Interviewer: The target is a DUF4326 domain-containing protein: MKTRVVNLHVENYDIYIGRSRDGKDITNTRPTDKGWLGNPFTVKEYGRKGAIRKYKEVFYDKIEKDETFRYAVEQLKGKILGCFCKPKACHGDVIVEYLEE

The starting binder is a nanobody: QVKLQQSGGGLVQPGGSLRLSCAASESISDILLAGWYRQAPGNQRELVATIDIGRGTYYADSVKGRFTISRDNAKNTVYLQMNNLEPGDTAVYYCNLRRVIRGGGIESYWGQGTQVTVSS

A model of the two together, with the target as the first chain:
């Protein structure tokens, strides 16, 4: 089954990929934390494309340098990732791109 | 372990109103998504309405403008206000709460169901 991102209002999902309630995200968490895949780059500040591009930079840097993060991300292959973004493009697309290459 | 107790269903005439309640045994302030689903005999369970932790909402087209979901974190309760009810709204209604747990996983809790019957 292919990994995909869905709108959590309308579809079932296995893993939440947004920021935690207290604002934690990919830059300040470990994979055991609730917000470990959250995007710190807002659409308001960077635009949609900019926020995704900056997320991609951080994500791939972490994949390269942090074995624990890389392993945890690999465990998401085939799972349904939930966020508020879809059908609009979002940082979840970066994760899916990595896992489905 | 969150337990959900539903109430407020029953028999109503077309055009009538009902308010469904879903009371949780624990605080719901950290619940990512709360929702109402319904299932008529012979059909799959279908989404009716959802409300997220930031109070953003979604409604199925068939109920939009007639139903309102809300959450009262102080009372640990999620509500579905149903107005202008139609015979097609007849179903068992289920509340669902979803909490994010460690690692981003999801725990899902379901209420026991309550029958709503709209007589013609």
């Amino acid at each position: 089954m292919k990994t995909r991102v869905v709108n959590l209002h309308v579809e079932n999902y296995d893993i939440y990929i947004g920021r935690s309630r207290d604002g934690k995200d990919i830059t300040n968490t470990r994979p055991t934390d609730k917000g470990w895949l959250g995007n710190p780059f807002t659409v308001k500040e960077y635009g949609r494309k900019g926020a995704i591009r900056k997320y991609k930079e951080v994500f791939y840097d972490k994949i390269e340098k942090d074995e624990t993060f890389r392993y945890a991300v690999e465990q998401l292959k085939g799972k349904i990732l939930g966020c508020f973004c879809k059908p609009k493009a979002c940082h979840g697309d970066v994760i899916v791109e990595y896992l489905e290459e | 372990q969150v337990k959900l107790q539903q109430s407020g269903g029953g028999l109503v005439q077309p055009g009538g109103s009902l308010r469904l309640s879903c009371a949780a045994s624990e605080s719901i302030s950290d619940i990512l998504l709360a929702g109402w689903y319904r299932q008529a005999p012979g059909n799959q369970r279908e989404l009716v309405a959802t409300i997220d932790i930031g109070r953003g909402t979604y409604y199925a087209d068939s109920v939009k403008g007639r139903f309102t979901i809300s959450r009262d974190n102080a009372k640990n309760t999620v509500y579905l206000q149903m107005n202008n009810l139609e015979p097609g709204d007849t179903a068992v209604y289920y509340c669902n709460l979803r909490r994010v747990i460690r690692g981003g996983g999801i725990e899902s809790y379901w209420g026991q169901g309550t029958q709503v019957t709209v007589s013609s």

Where do they meet?

Designer: On target loops, including Leu8 to Val10, Asn12 to Tyr16, Arg21, Pro31 to Lys34, Trp36 and Phe84. All three binder CDRs contribute; numbering is sequential, not an antibody scheme. Every structure and binding effect here comes from computation rather than experiment.

Interviewer: Step one is p.Ile53Tyr + p.Ile101Glu + p.Gly104Leu. Binder Ile53 rests against target Arg21, Ile101 grazes target Lys34, and Gly104 shares a backbone hydrogen bond with target Tyr16. Is binding diminished?

Designer: Yes, greatly, in the prediction, and no reliable pose emerges. Leucine may crowd the backbone pairing, though no mutation is isolated.

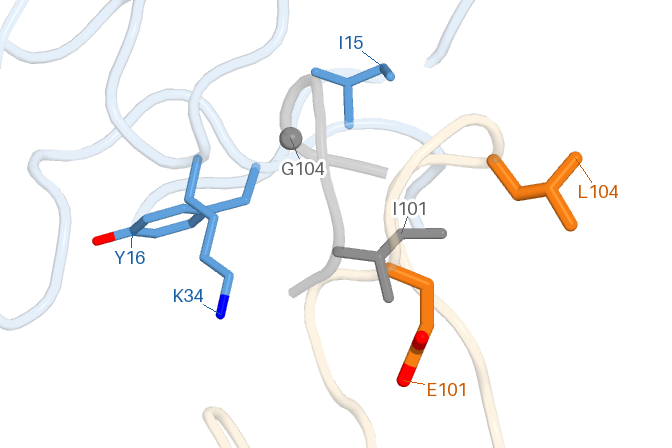
p.Gly104Leu + p.Ile101Glu overlaid on the earlier pose, with old side chains gray, new ones orange, and target Ile15, Tyr16 and Lys34 blue. Here and below, any dashes link polar atoms that lie close in one sampled model; some don't hold up in repeat predictions, and the text doesn't count them.

Interviewer: Binder Ser29 hydrogen-bonds to target Arg21, Leu32 contacts target Tyr16 and Phe84, and Val100 meets target Tyr16 and Lys34. How does p.Ser29Glu + p.Leu32Met + p.Val100Phe compare with the start?

Designer: It is predicted to bind far more weakly, with no dependable placement. Phenylalanine might be too bulky there.

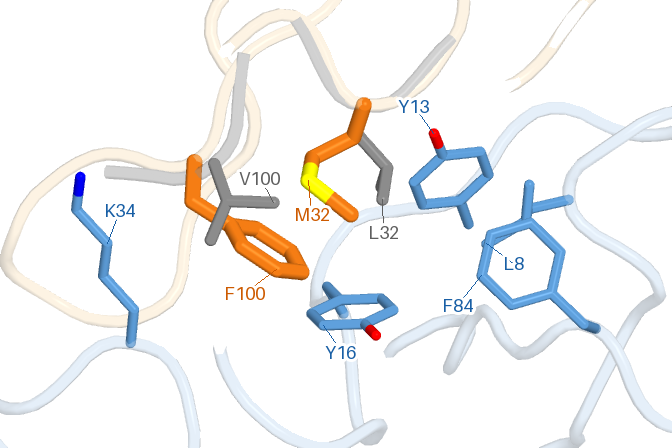
p.Leu32Met + p.Val100Phe on the earlier pose, near target Tyr16, Lys34 and Phe84.

Interviewer: What does p.Leu32Ile + p.Ile53Ser do to the interaction, given the old residues' packing against target Tyr16, Phe84 and Arg21?

Designer: Nothing notable; the modelled interaction holds, and the start remains the working design. Binder Ile32 keeps both aromatic contacts, while Ser53 has no lasting partner, suggesting that packing against target Arg21 is dispensable.

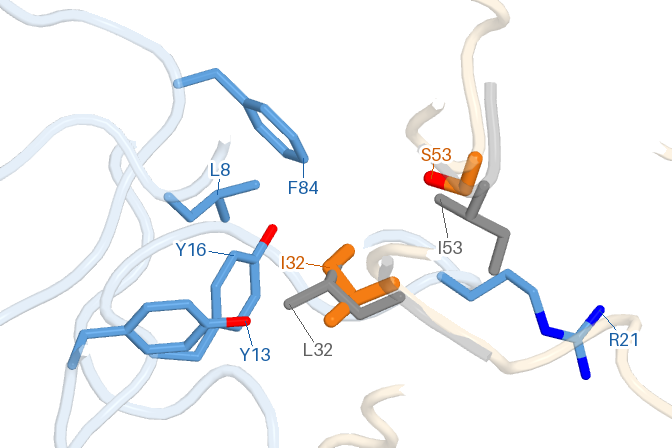
p.Leu32Ile + p.Ile53Ser beside target Tyr16, Arg21 and Phe84.

Interviewer: Binder Thr57 brushes target His9, and Gly103 hydrogen-bonds through its backbone to target Thr32 and Trp36. What does p.Thr57Ser + p.Gly103Ile do to binding?

Designer: It sharply weakens predicted binding, leaving the pose uncertain. The CDR3 tip may need glycine, which adopts backbone angles that branched residues resist.

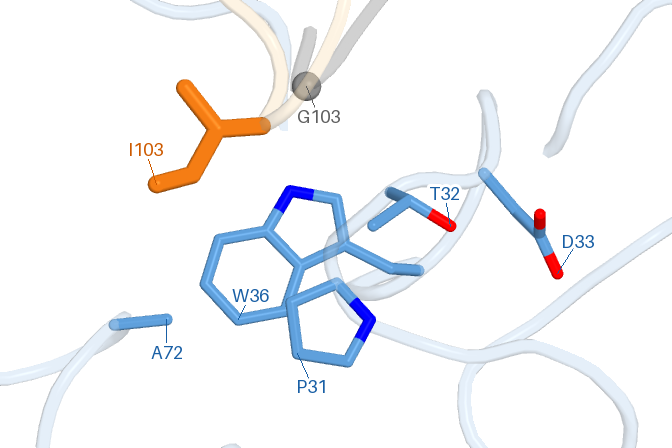
p.Gly103Ile beside target Pro31, Thr32, Asp33 and Trp36.

Interviewer: Binder Asp30 and Gly56 only skim target Arg21 and His9, respectively. Does p.Asp30Tyr + p.Gly56Ala make the binder stickier?

Designer: No, it is computed to be much less sticky, without a convincing pose. Such faint contacts don't explain the loss.

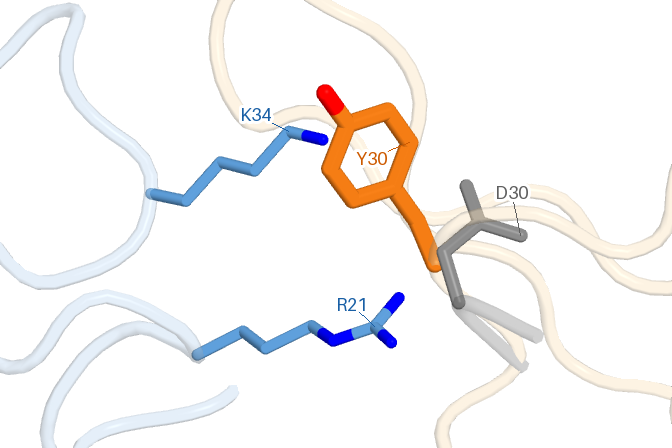
p.Asp30Tyr on the earlier pose, near target Arg21 and Lys34.

Interviewer: Binder Tyr58 lies against target His9 and Val10, and Val100 against target Tyr16 and Lys34. Is binding diminished with p.Tyr58Ser + p.Val100Glu?

Designer: No, predicted binding is about the same, so the working design stays. Binder Ser58 retains only target His9. Binder Glu100 keeps the packing and adds hydrogen bonds to target Lys34 and Gly35, while binder Leu32 and Gly103 gain target Leu8 and Asp33, respectively. Gains may offset the lost ring.

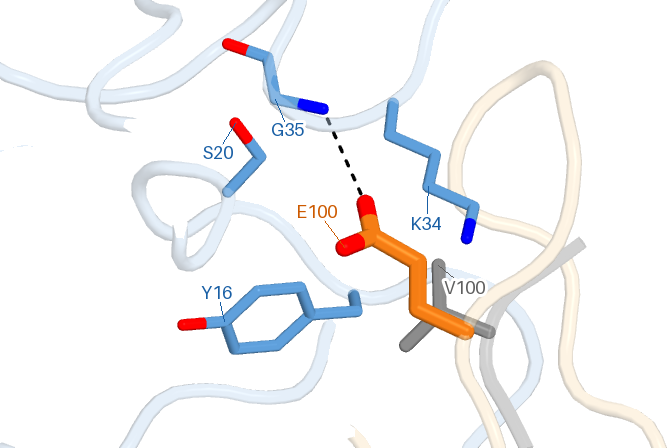
p.Val100Glu beside target Tyr16, Lys34 and Gly35.

Interviewer: p.Gly103Arg + p.Gly104Asn + p.Ile106Met replaces both backbone-bonding glycines and an isoleucine touching target Tyr13. Describe its binding relative to the working design.

Designer: Far weaker, as modelled, with no trustworthy pose. Side chains at the glycine positions probably obstruct the close approach of the backbones.

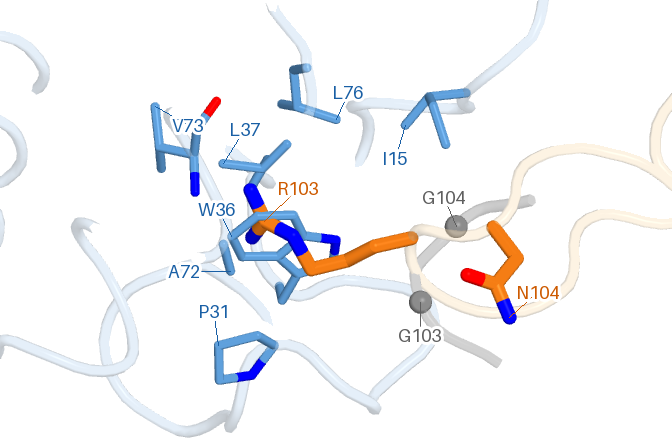
p.Gly103Arg + p.Gly104Asn on the earlier pose, near target Ile15, Pro31 and Trp36.

Interviewer: p.Leu32Ala + p.Ile53Val + p.Gly103Asp changes residues that pack against target Tyr16, Phe84 and Arg21 or bond to target Thr32 and Trp36. Say what happens to the interaction.

Designer: The computed interaction loosens drastically, and the pose is unresolved. Losing binder Gly103 is again a suspect, though alanine could also leave a packing gap.

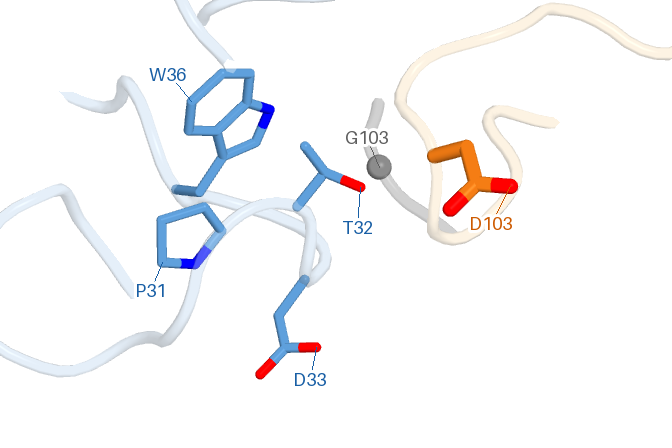
p.Gly103Asp beside target Thr32, Asp33 and Trp36.

Interviewer: Binder Tyr58 covers target His9 and Val10, while Arg102 grazes target Thr32. What does p.Tyr58Trp + p.Arg102Leu do to binding?

Designer: It is expected to weaken binding severely, and no clear pose appears. Tryptophan may not fit, or losing arginine may disturb CDR3.

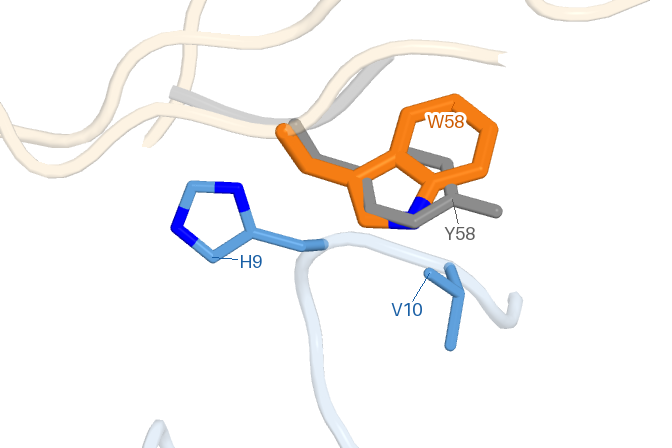
p.Tyr58Trp beside target His9 and Val10.

Interviewer: Binder Asp30 brushes target Arg21; Asp52 hydrogen-bonds to target His9 and sits against it and target Phe84. Is p.Asp30Ser + p.Asp52Gly stickier?

Designer: No, far less sticky by prediction, with no secure placement. A carboxylate suits a histidine's ring NH, so losing binder Asp52 is the likelier cause.

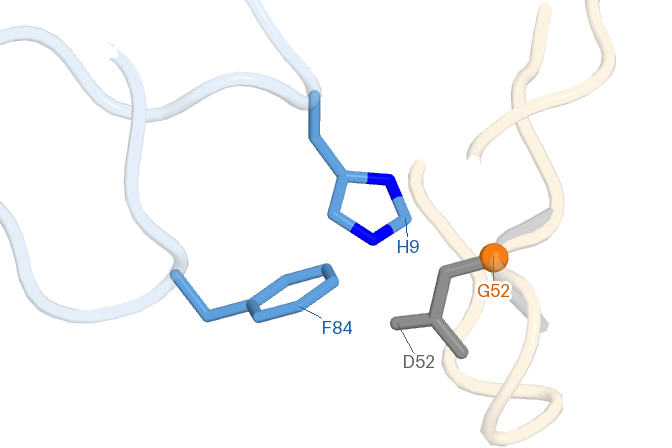
p.Asp52Gly on the earlier pose, near target His9 and Phe84.

Interviewer: Binder Gly105 lightly touches target Asp14 and Ile15. Is binding diminished with p.Gly105Leu?

Designer: No, predicted binding is enhanced, and this becomes the working design. The leucine packs against target Ile15, plausibly burying hydrophobic surface that glycine leaves exposed. Unlike its two glycine neighbours, this position has no backbone hydrogen bond to the target to put at risk.

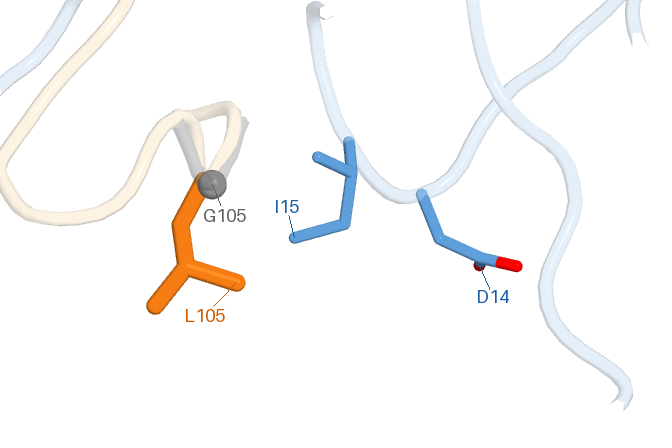
p.Gly105Leu beside target Asp14 and Ile15.

Interviewer: Binder Ser29 hydrogen-bonds to target Arg21, and Arg98 to target Asn12. How does p.Ser29Ala + p.Arg98Gln bind compared with the working design?

Designer: More tightly, by prediction, and both mutations carry forward. Binder Ala29 hardly reaches target Arg21, but Gln98 packs against and hydrogen-bonds to target Tyr13, and binder Arg102 settles against target Thr32. These contacts may outweigh the lost bonds.

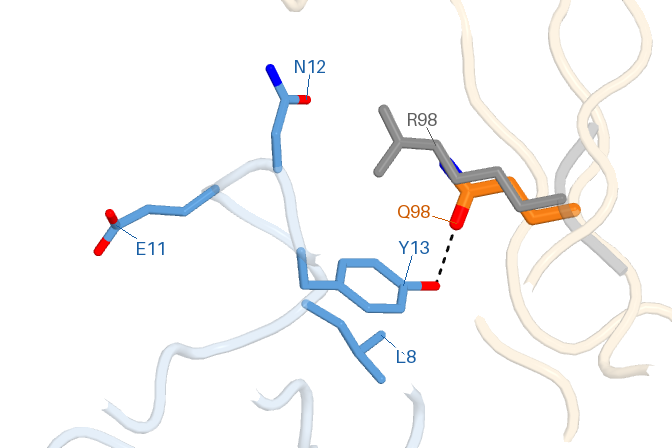
p.Arg98Gln beside target Asn12 and Tyr13.

Interviewer: Binder Ser108 has no persistent target contact. What does p.Ser108Asp do to the interaction?

Designer: It greatly loosens the modelled interaction, leaving no reliable pose. Direct contacts offer no explanation.

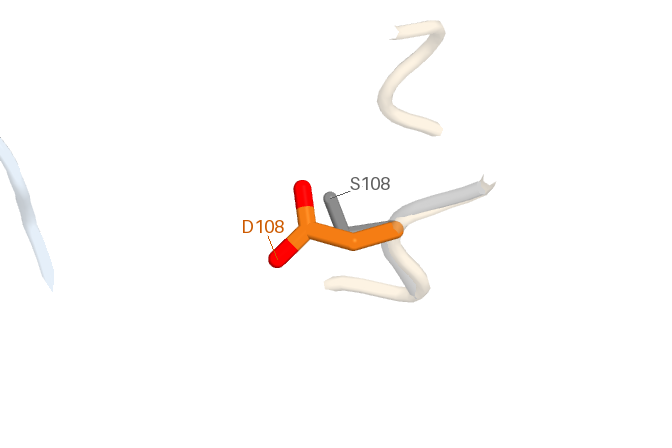
p.Ser108Asp on the earlier pose, with no target residue close enough to draw.

Interviewer: Binder Gly104 pairs with the backbone of target Tyr16. What does p.Gly104Met do to binding?

Designer: It weakens predicted binding greatly, and the pose is uncertain. This lone mutation implicates Gly104 itself, probably because a side chain disrupts the pairing.

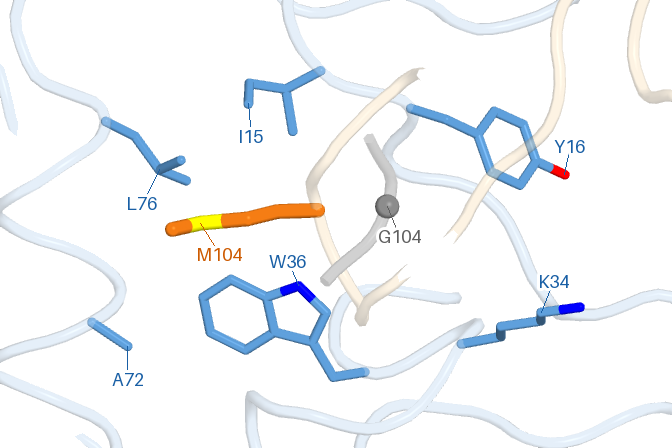
p.Gly104Met beside target Ile15, Tyr16 and Trp36.

Interviewer: Binder Val100 packs against target Tyr16 and Lys34, and Ile101 skims that lysine. Does p.Val100Leu + p.Ile101Ser make the binder stickier?

Designer: No, it is computed to be less sticky, so the pair is dropped. Both new residues keep the same partners, leaving the cause unclear.

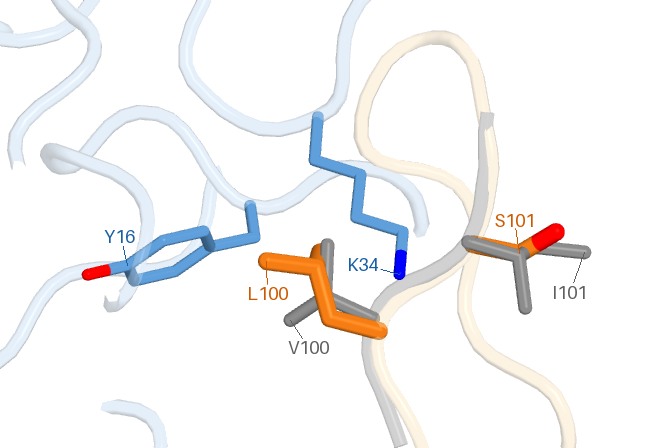
p.Val100Leu + p.Ile101Ser beside target Tyr16 and Lys34.

Interviewer: Binder Gln98 bonds to and packs against target Tyr13, while Glu107 has no stable partner. Is binding diminished with p.Gln98Lys + p.Glu107Asp?

Designer: No, it is predicted to be enhanced, and both join the working design. Binder Lys98 keeps the packing without the hydrogen bond, and Asp107 still lacks a partner. Lysine can lie favorably along an aromatic ring, but the contacts don't establish the cause.

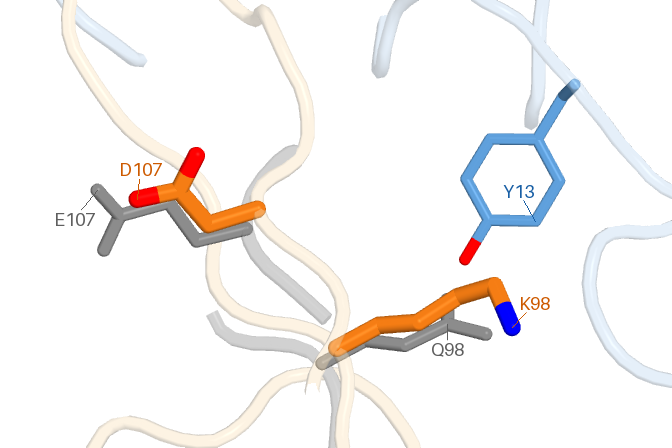
p.Gln98Lys + p.Glu107Asp with target Tyr13.

Interviewer: Binder Gly103 bonds to target Thr32 and Trp36, and Leu105 now only brushes target Asp14 and Ile15. How does p.Gly103Asp + p.Leu105Asp compare?

Designer: It is modelled to bind far more weakly, with no settled pose. Besides the lost glycine, added negative charge may repel target Asp14 and Asp33.

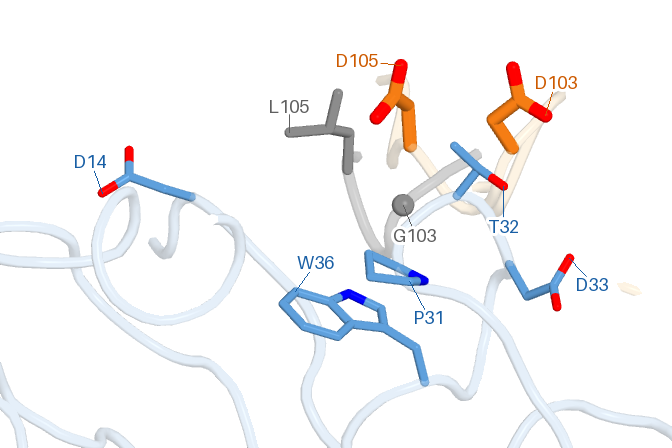
p.Gly103Asp + p.Leu105Asp on the earlier pose, near target Asp14, Asp33 and Trp36.

Interviewer: Binder Leu32 contacts target Tyr16 and Phe84, Val100 meets target Tyr16 and Lys34, and Ile101 grazes that lysine. Say what p.Leu32Gln + p.Val100Leu + p.Ile101Thr does.

Designer: It tightens the predicted interaction, and all three are kept. Binder Gln32 trades target Phe84 for a hydrogen bond to target Tyr13, Leu100 and Thr101 keep their partners, and binder Lys98 gains a bond to target Asn12. The new bonds may help; Leu100 also appears in a variant predicted to be weaker, so it cannot take the credit alone.

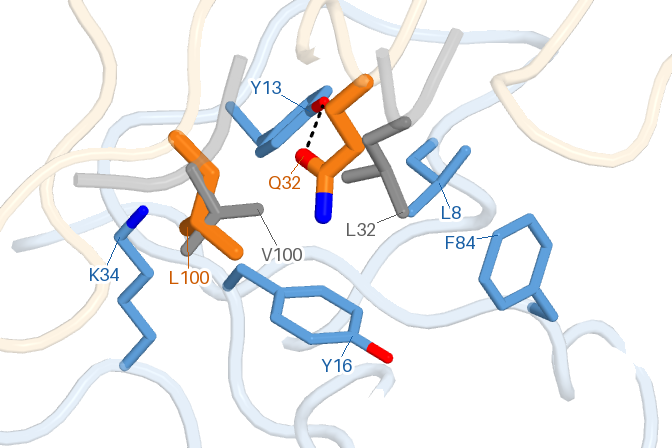
p.Leu32Gln + p.Val100Leu beside target Tyr13, Tyr16, Lys34 and Phe84.

Interviewer: Binder Ile51 skims target His9, Asp52 engages target His9 and Phe84, and Arg102 rests on target Thr32. What does p.Ile51Thr + p.Asp52Leu + p.Arg102His do to binding?

Designer: It greatly weakens predicted binding, with no credible pose. Leucine cannot replace the aspartate's hydrogen bond, which may contribute.

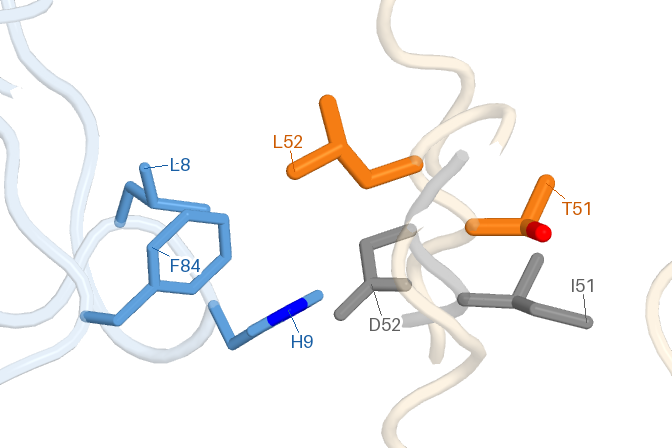
p.Asp52Leu + p.Ile51Thr beside target Leu8, His9 and Phe84.

Interviewer: Which design is best overall?

Designer: The one carrying p.Ser29Ala + p.Leu32Gln + p.Arg98Lys + p.Val100Leu + p.Ile101Thr + p.Gly105Leu + p.Glu107Asp. It has a confidently modelled interface and far better predicted binding than the start.

Its sequence is: QVKLQQSGGGLVQPGGSLRLSCAASESIADIQLAGWYRQAPGNQRELVATIDIGRGTYYADSVKGRFTISRDNAKNTVYLQMNNLEPGDTAVYYCNLKRLTRGGLIDSYWGQGTQVTVSS

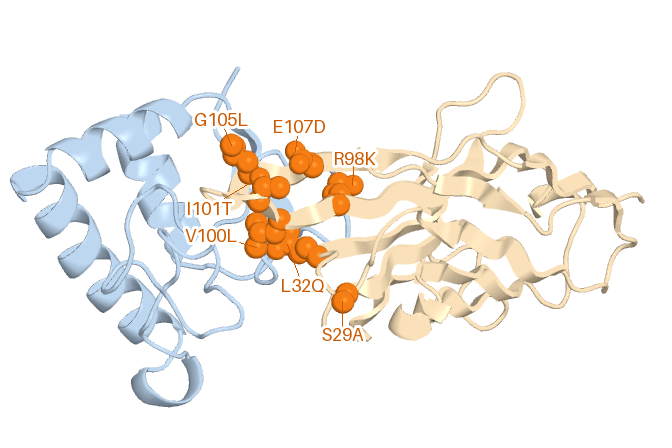
The final complex, with the target pale blue, the binder pale orange and side chains differing from the start as orange spheres.

Interviewer: What does this target want from a binder?

Designer: The predictions favor a CDR3 that bonds through its backbone: Gly103 to target Thr32 and Trp36, Gly104 to target Tyr16, and Ile106 to target Asp14. Binder position 105 benefits from hydrophobic leucine. Binder Gln32 and Lys98 combine packing with hydrogen bonds around target Asn12, Tyr13 and Tyr16, while Leu100 covers target Tyr16 and Lys34. Target His9 is held by polar binder Thr50 and Asp52, with Leu33 and Tyr58 packed around it.

The predictions disfavor replacing binder Gly104 or putting aspartate at 108. They also argue for keeping binder Gly103 and Asp52, although that evidence comes only from combined mutations.